# Nanobody substitutions against the phosphocarrier protein HPr

The target was the phosphocarrier protein HPr from Eubacteriales: MLTKTFTIQFPEGLHARPASELTKVCQKFKSEVVLEKSERTVNPKSIIGILSLGATKGDAITVTTEGEDEQEAMLAIEAFMHKTEI

The starting nanobody (both chains numbered sequentially, with no antibody scheme): QVQLQESGGGLVQAGGSLRLSCAASGGTVSSYDMGWFRQAPGKEREFVAASLARNGRTYYADSVRGRFTISRDNAKNTVYLEMNSLKPEDTAVYYCAAEDPSSARSPSTEPLLFWGQGTQVTVSS

Every structure and outcome below reflects how a computational model saw the interface, and none was measured in a lab.

## CDR loops around the target's Ile48–Ser52 helix

Round 1 combined Tyr59→Phe in the binder's CDR2 with Glu99→Arg in CDR3, and the variant ranked far better than the starting design. Tyr59 had rested against the target's Leu51 and Ser52, whereas Phe59, lacking the hydroxyl, touched only Leu51. Glu99 had hydrogen-bonded to the target's Ser46 and lain against Ser46 and Ile48. Arg99 gave up that bond and lay along Ile48 and Gly49. A nonpolar ring suits leucine, and arginine's long stem may fit over the space a glycine leaves open. The pose also shifted, however, and neither substitution could be credited alone. This variant became the parent sequence.

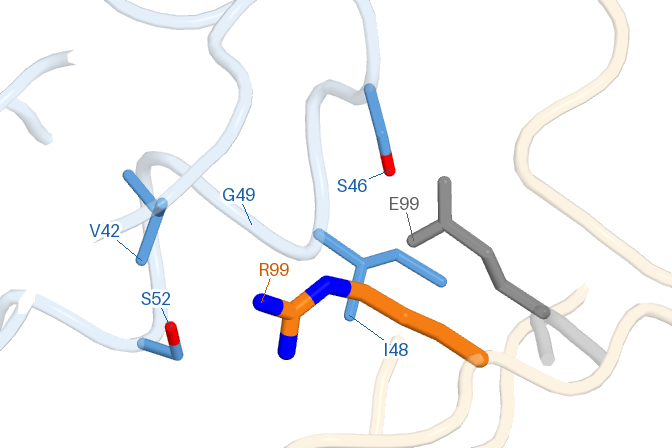
Glu99→Arg, with the old side chain in gray, the new one in orange, and the target's Val42, Ser46, Ile48, Gly49 and Ser52 in blue. Each close-up shows one of several predicted models, with close polar atoms joined by dashes; some don't hold up in repeat predictions, and the text doesn't count them.

Round 2 paired Gly35→Ser in CDR1 with Ser106→Arg in CDR3. Predicted binding was greatly reduced. Gly35 had grazed the target's Ile48, and Ser106 had grazed Glu32 on a target strand. Arginine might seem a natural partner for that glutamate, but the variant could not be placed reliably on the target. Even a small side chain at position 35 may have crowded Ile48, though either substitution could have been responsible. Both were dropped.

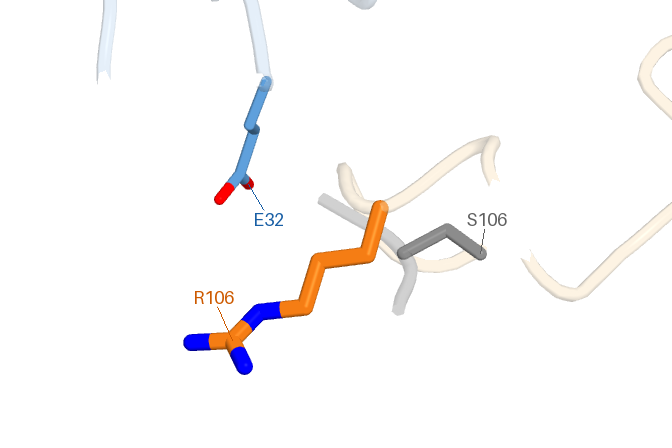
Ser106→Arg beside the target's Glu32.

In round 3, the CDR2 substitutions Leu52→Arg and Arg54→Leu ranked far worse than the parent sequence. The binder's Leu52 had sat against the target's Ser52, and Arg54 had been close to the like-charged target Arg40. No dependable pose emerged for the variant. Any relief from removing one positive charge may have been outweighed by putting another, on a long side chain, where leucine had fitted. The pair was discarded.

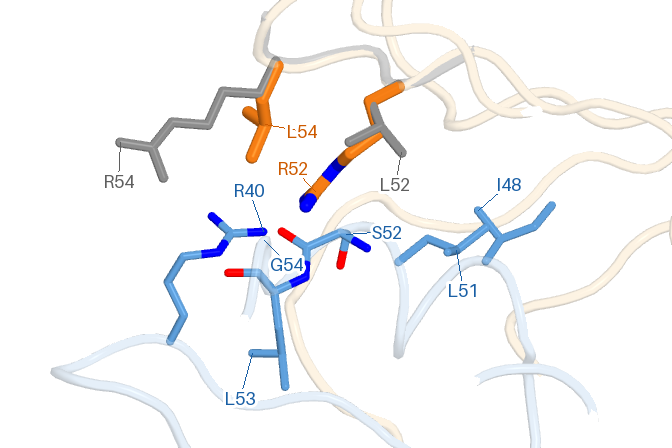
Leu52→Arg and Arg54→Leu, laid onto the earlier design's pose, with the target's Arg40, Ile48 and Leu51 through Gly54.

Round 4 introduced Asp33→Tyr in CDR1 and the reversion Phe59→Tyr, which together were expected to reduce affinity sharply. Asp33 had been in contact with the target's Ile48, and Phe59 with Leu51. The variant's placement was too uncertain to assign new contacts. A large ring may not have fitted in the space of a short aspartate, but the restored hydroxyl at position 59 could also have contributed. Neither was kept.

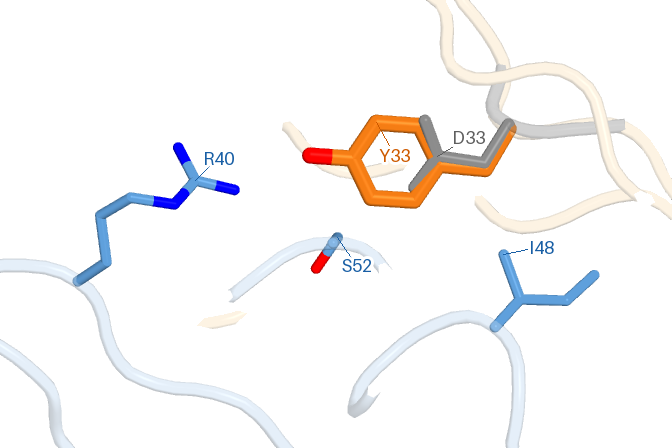
Asp33→Tyr, laid onto the earlier design's pose, near the target's Arg40, Ile48 and Ser52.

Round 5 tested Arg99→Gly alone, and predicted affinity was lower. Where arginine had covered the target's Ile48 and Gly49, glycine made no consistent contact. This suggested that the arginine side chain contributed to the interface, although glycine may also have loosened the base of CDR3. Arg99 stayed.

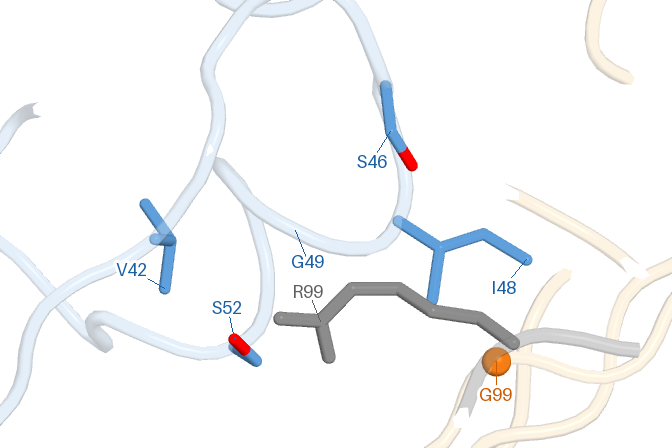
Arg99→Gly with the target's Val42, Ser46, Ile48, Gly49 and Ser52.

With Asp33→Ile, the sole substitution of round 6, the design ranked far worse. Aspartate had lain against the target's Ile48, so a hydrophobic replacement looked chemically reasonable, yet it yielded no reliable pose. Both isoleucine and tyrosine are bulkier than aspartate and uncharged. The position may therefore have needed a small side chain, or a negative charge to balance the binder's own arginines. The parent sequence kept Asp33.

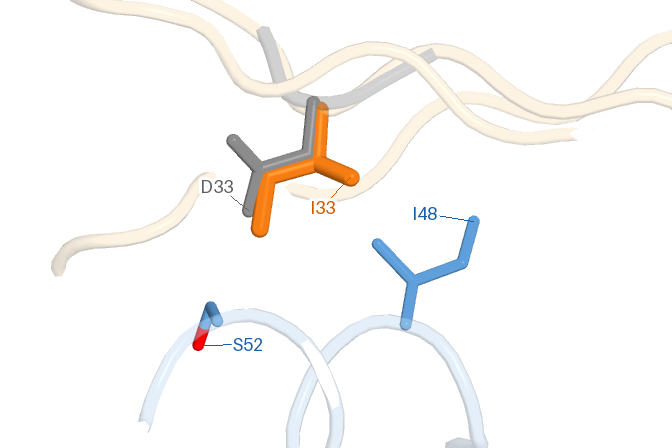
Asp33→Ile, laid onto the earlier design's pose, beside the target's Ile48 and Ser52.

## CDR3 and the target's strands and loops

Round 7 made the CDR3 substitution Thr109→Asn, and predicted binding was improved. Neither threonine nor asparagine touched the target consistently, so the contacts did not explain the gain. Asparagine tolerates a wider range of backbone angles than the branched threonine and may have suited the loop's shape. Asn109 was carried into the parent sequence.

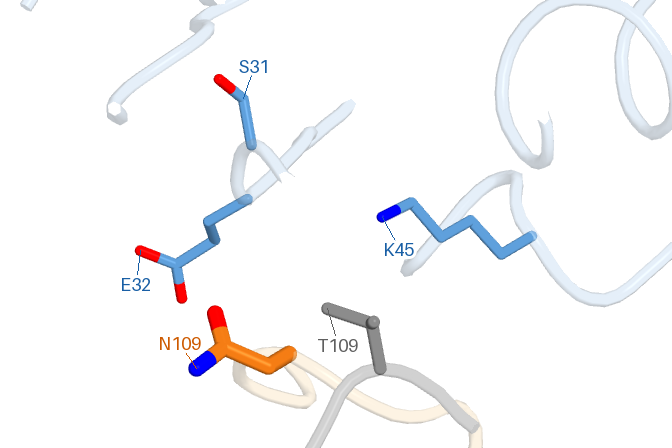
Thr109→Asn with the target's Ser31, Glu32 and Lys45.

Round 8 added acidic residues to CDR3 through Arg105→Glu and Ser108→Asp. The variant ranked worse. Glu105 reached Asn43 in a target loop, whereas Arg105 had had no regular partner. Meanwhile, Asp108 lost the light touch that Ser108 had made with the target's Glu32. A more negative loop may have been unfavorable near that glutamate, and the added contact evidently did not compensate. Both substitutions were set aside.

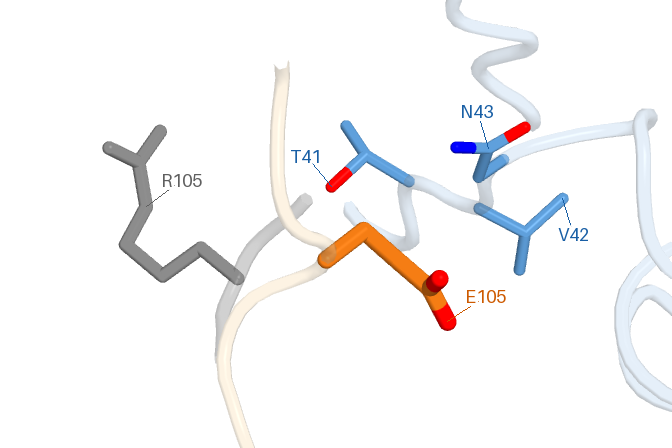
Arg105→Glu, with the old binder laid onto the new pose, near the target's Thr41, Val42 and Asn43.

After Arg57→Ser in CDR2 and Ser108→His in CDR3, in round 9, predicted binding was essentially unchanged. Arg57 had only brushed the target's Gly54, as Ser108 had Glu32, and neither replacement held a contact. These marginal interactions appeared dispensable, unless opposing effects had cancelled. The parent sequence was left as it was.

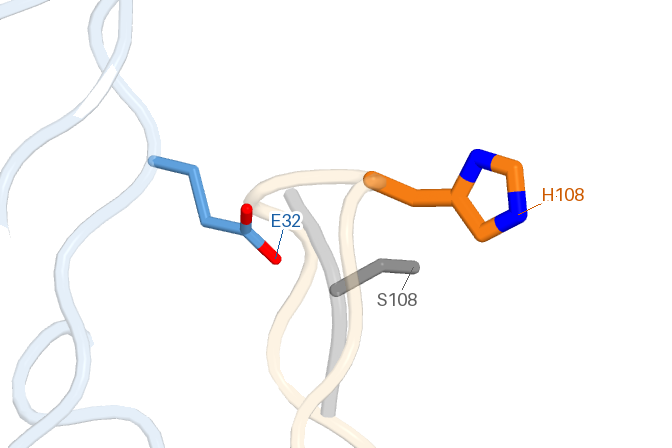
Ser108→His beside the target's Glu32.

Round 10 combined Arg99→Met with Ser108→Asp and gave a much lower predicted affinity. Arg99 had lain on the target's Ile48 and Gly49, and Ser108 at the edge of Glu32, but the variant had no trustworthy pose. Methionine offers a long nonpolar chain without a charged tip, so length alone may have been insufficient at position 99. That reading remained tentative, since Asp108 had also been present in the lower-ranking variant of round 8. The pair was dropped.

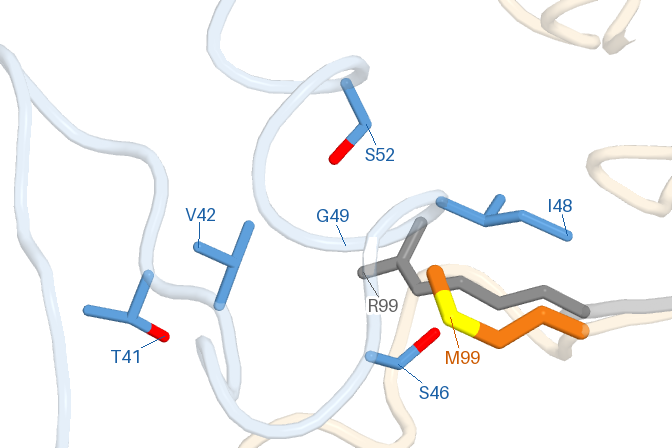
Arg99→Met with the target's Thr41, Val42, Ser46, Ile48, Gly49 and Ser52.

## CDR2 and CDR3 along the target's Ser46–Gly54 stretch

In round 11, Leu52→Thr by itself ranked far worse. Threonine still sat against the target's Ser52, as leucine had. Elsewhere, the binder's Arg54 came to rest on the target's Arg40, and Asn109 hydrogen-bonded to the backbone of the target's Lys30. The contacts thus gave no clear account of the loss. Taken with the arginine of round 3, the result suggested that leucine's nonpolar bulk and shape mattered here. Leu52 was retained.

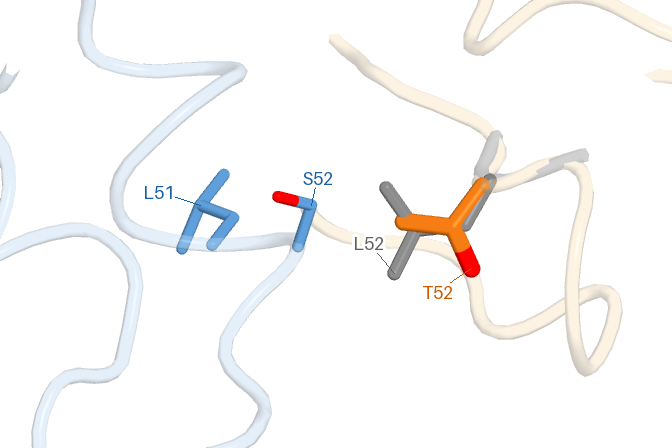
Leu52→Thr next to the target's Leu51 and Ser52.

Round 12 joined Phe59→Tyr with Pro111→Ser in CDR3, and predicted binding was reduced. Tyrosine kept phenylalanine's contact with the target's Leu51 and added a hydrogen bond to its backbone. The binder's Arg54 again settled against the target's Arg40. Position 111 had no stable target contact with either residue, though losing proline could have made the loop more flexible. Whichever substitution was responsible, the extra hydrogen bond did not bring a net gain, and neither was adopted.

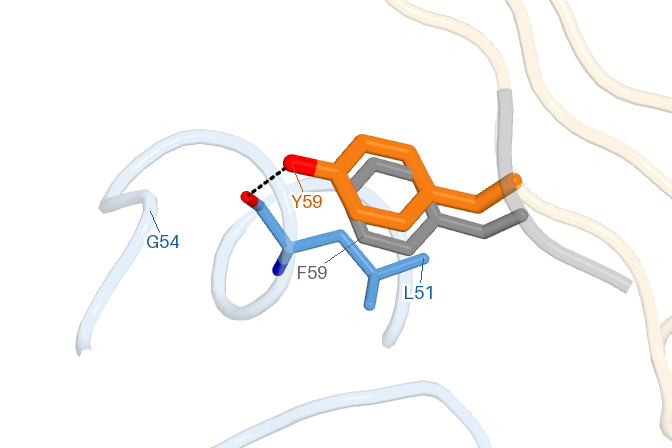
Phe59→Tyr with the target's Leu51 and Gly54.

The substitutions of round 13, Phe59→Met and Pro107→Asn, were expected to reduce affinity greatly. Phe59 had leaned on the target's Leu51, while Pro107 in CDR3 had just reached Glu32. The variant found no convincing position on the target. Trading a flat ring for a flexible chain and removing a proline could each have made the binding surface less well defined. The parent sequence remained in place.

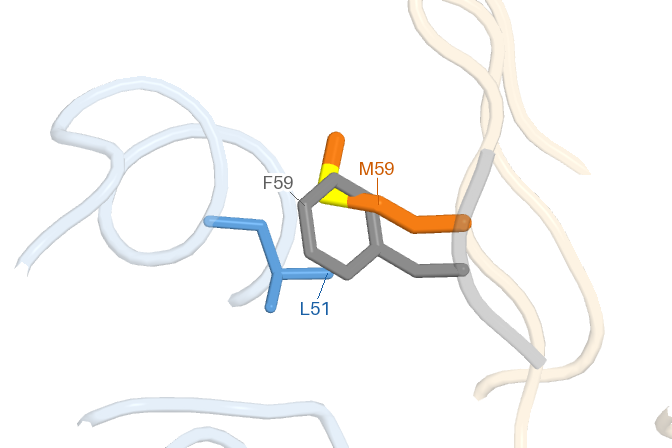
Phe59→Met beside the target's Leu51.

For round 14, Arg54→Tyr was combined with Pro111→His, and the result ranked worse. Tyrosine removed the like-charge pairing with the target's Arg40 but made only glancing contact with it. His111, like the proline before it, had no persistent partner. As in round 3, replacing Arg54 brought no overall benefit, although a cost from losing Pro111 could have hidden one. Both substitutions were discarded.

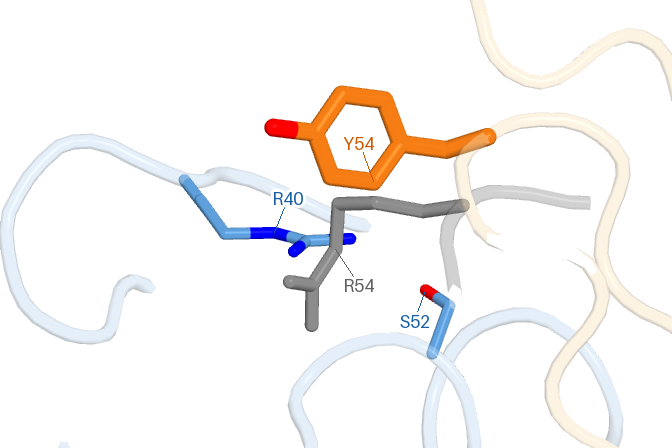
Arg54→Tyr near the target's Arg40 and Ser52.

Round 15 brought together Arg57→Gln in CDR2 and Ser103→Thr in CDR3. Predicted affinity was higher. Gln57 lost arginine's faint contact with the target's Gly54, and position 103 stayed without a steady contact. The gains appeared at the binder's Asn109, which hydrogen-bonded to the backbone of the target's Lys30 and lay against Glu32. The substitutions may have acted indirectly, by adjusting the loops or trimming positive charge, but their effects could not be separated. Both entered the parent sequence.

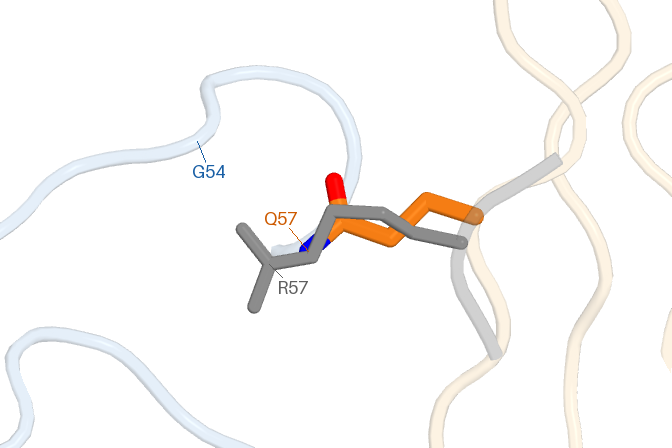
Arg57→Gln with the target's Gly54.

With Pro107→His and Leu113→Val, both in CDR3, predicted binding was reduced in round 16. Position 107 had no lasting target contact before or after, and valine skimmed the target's Ser46 much as leucine had. The contacts did not explain the decline, which may have arisen from the loop's own shape or internal packing. Neither substitution was carried forward.

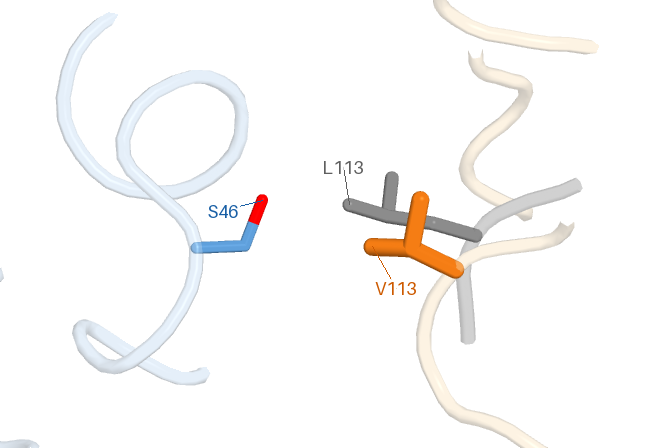
Leu113→Val beside the target's Ser46.

Round 17 tested Phe59→Leu alone, and it ranked far worse than the parent sequence. Phenylalanine had covered the target's Leu51, whereas the leucine variant could not be positioned with confidence. Hydrophobicity alone seemed insufficient. Variants with leucine or methionine here had no reliable pose, while tyrosine kept the contact in round 12, pointing to a preference for an aromatic ring. Phe59 stayed.

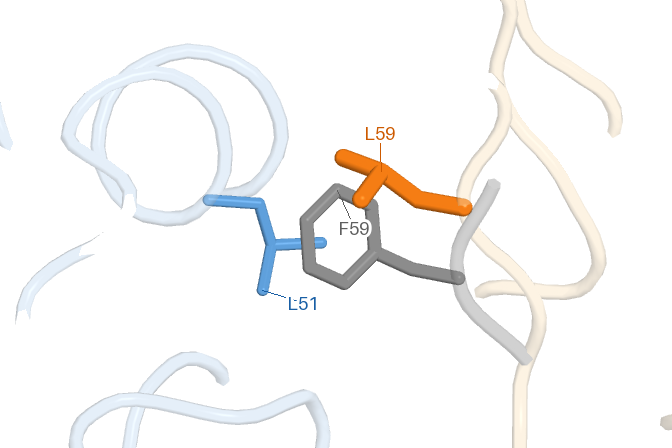
Phe59→Leu next to the target's Leu51.

## The whole interface

The best design overall came from round 15 and carried Arg57→Gln, Tyr59→Phe, Glu99→Arg, Ser103→Thr and Thr109→Asn. It ranked far better than the starting design, and its interface was predicted with confidence.

Its sequence was: QVQLQESGGGLVQAGGSLRLSCAASGGTVSSYDMGWFRQAPGKEREFVAASLARNGQTFYADSVRGRFTISRDNAKNTVYLEMNSLKPEDTAVYYCAARDPSTARSPSNEPLLFWGQGTQVTVSS

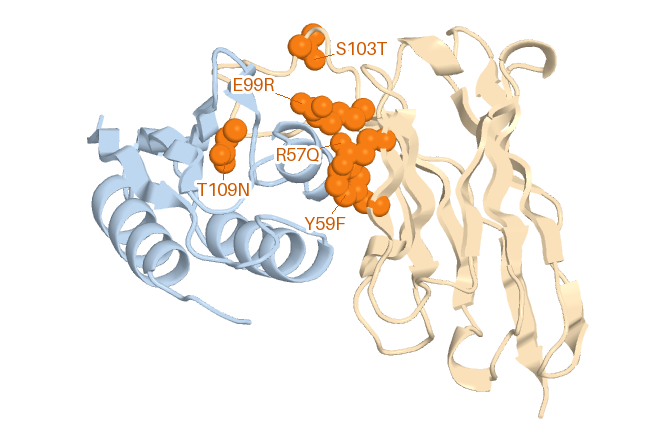
The whole final complex, with the target in pale blue, the binder in pale orange, and side chains that differ from the start as orange spheres.

The predictions favored close, largely nonpolar coverage of the target's Ile47–Ser52 helix. The binder's Phe59 sat on Leu51, where an aromatic ring seemed necessary, and Leu52 supplied nonpolar bulk against the target's Ser52. Arg99 stretched along Ile48 and Gly49, while the short, acidic Asp33 also met Ile48. Two framework aromatics, never varied, completed the patch: Phe37 against the target's Ile47 and Ile48, and Phe47 against Ala16, Ile47 and Leu51.

Around this core, the modelled interface was more polar. The binder's Asp62 formed a salt bridge with the target's Arg17, and Arg54 hydrogen-bonded to the backbone of the target's Ser52 despite the nearby Arg40. In CDR3, the amide-bearing Asn109 hydrogen-bonded to the target's Lys45 and Lys30 backbone and rested on Glu32. The small Ala104 touched the target's Thr41, and Pro111 lay against Asn43, Lys45 and Ser46.

The clearest things to avoid, according to the predictions, were a bulkier hydrophobic residue at binder position 33, a small polar one at 52, a nonaromatic one at 59 and loss of the side chain at 99. Paired substitutions argued more tentatively against enlarging Gly35, placing an acid at position 108 near the target's Glu32, or replacing Pro107 and Pro111. Overall, the predictions favored preserving the fit over the helix and making modest polar substitutions at its rim.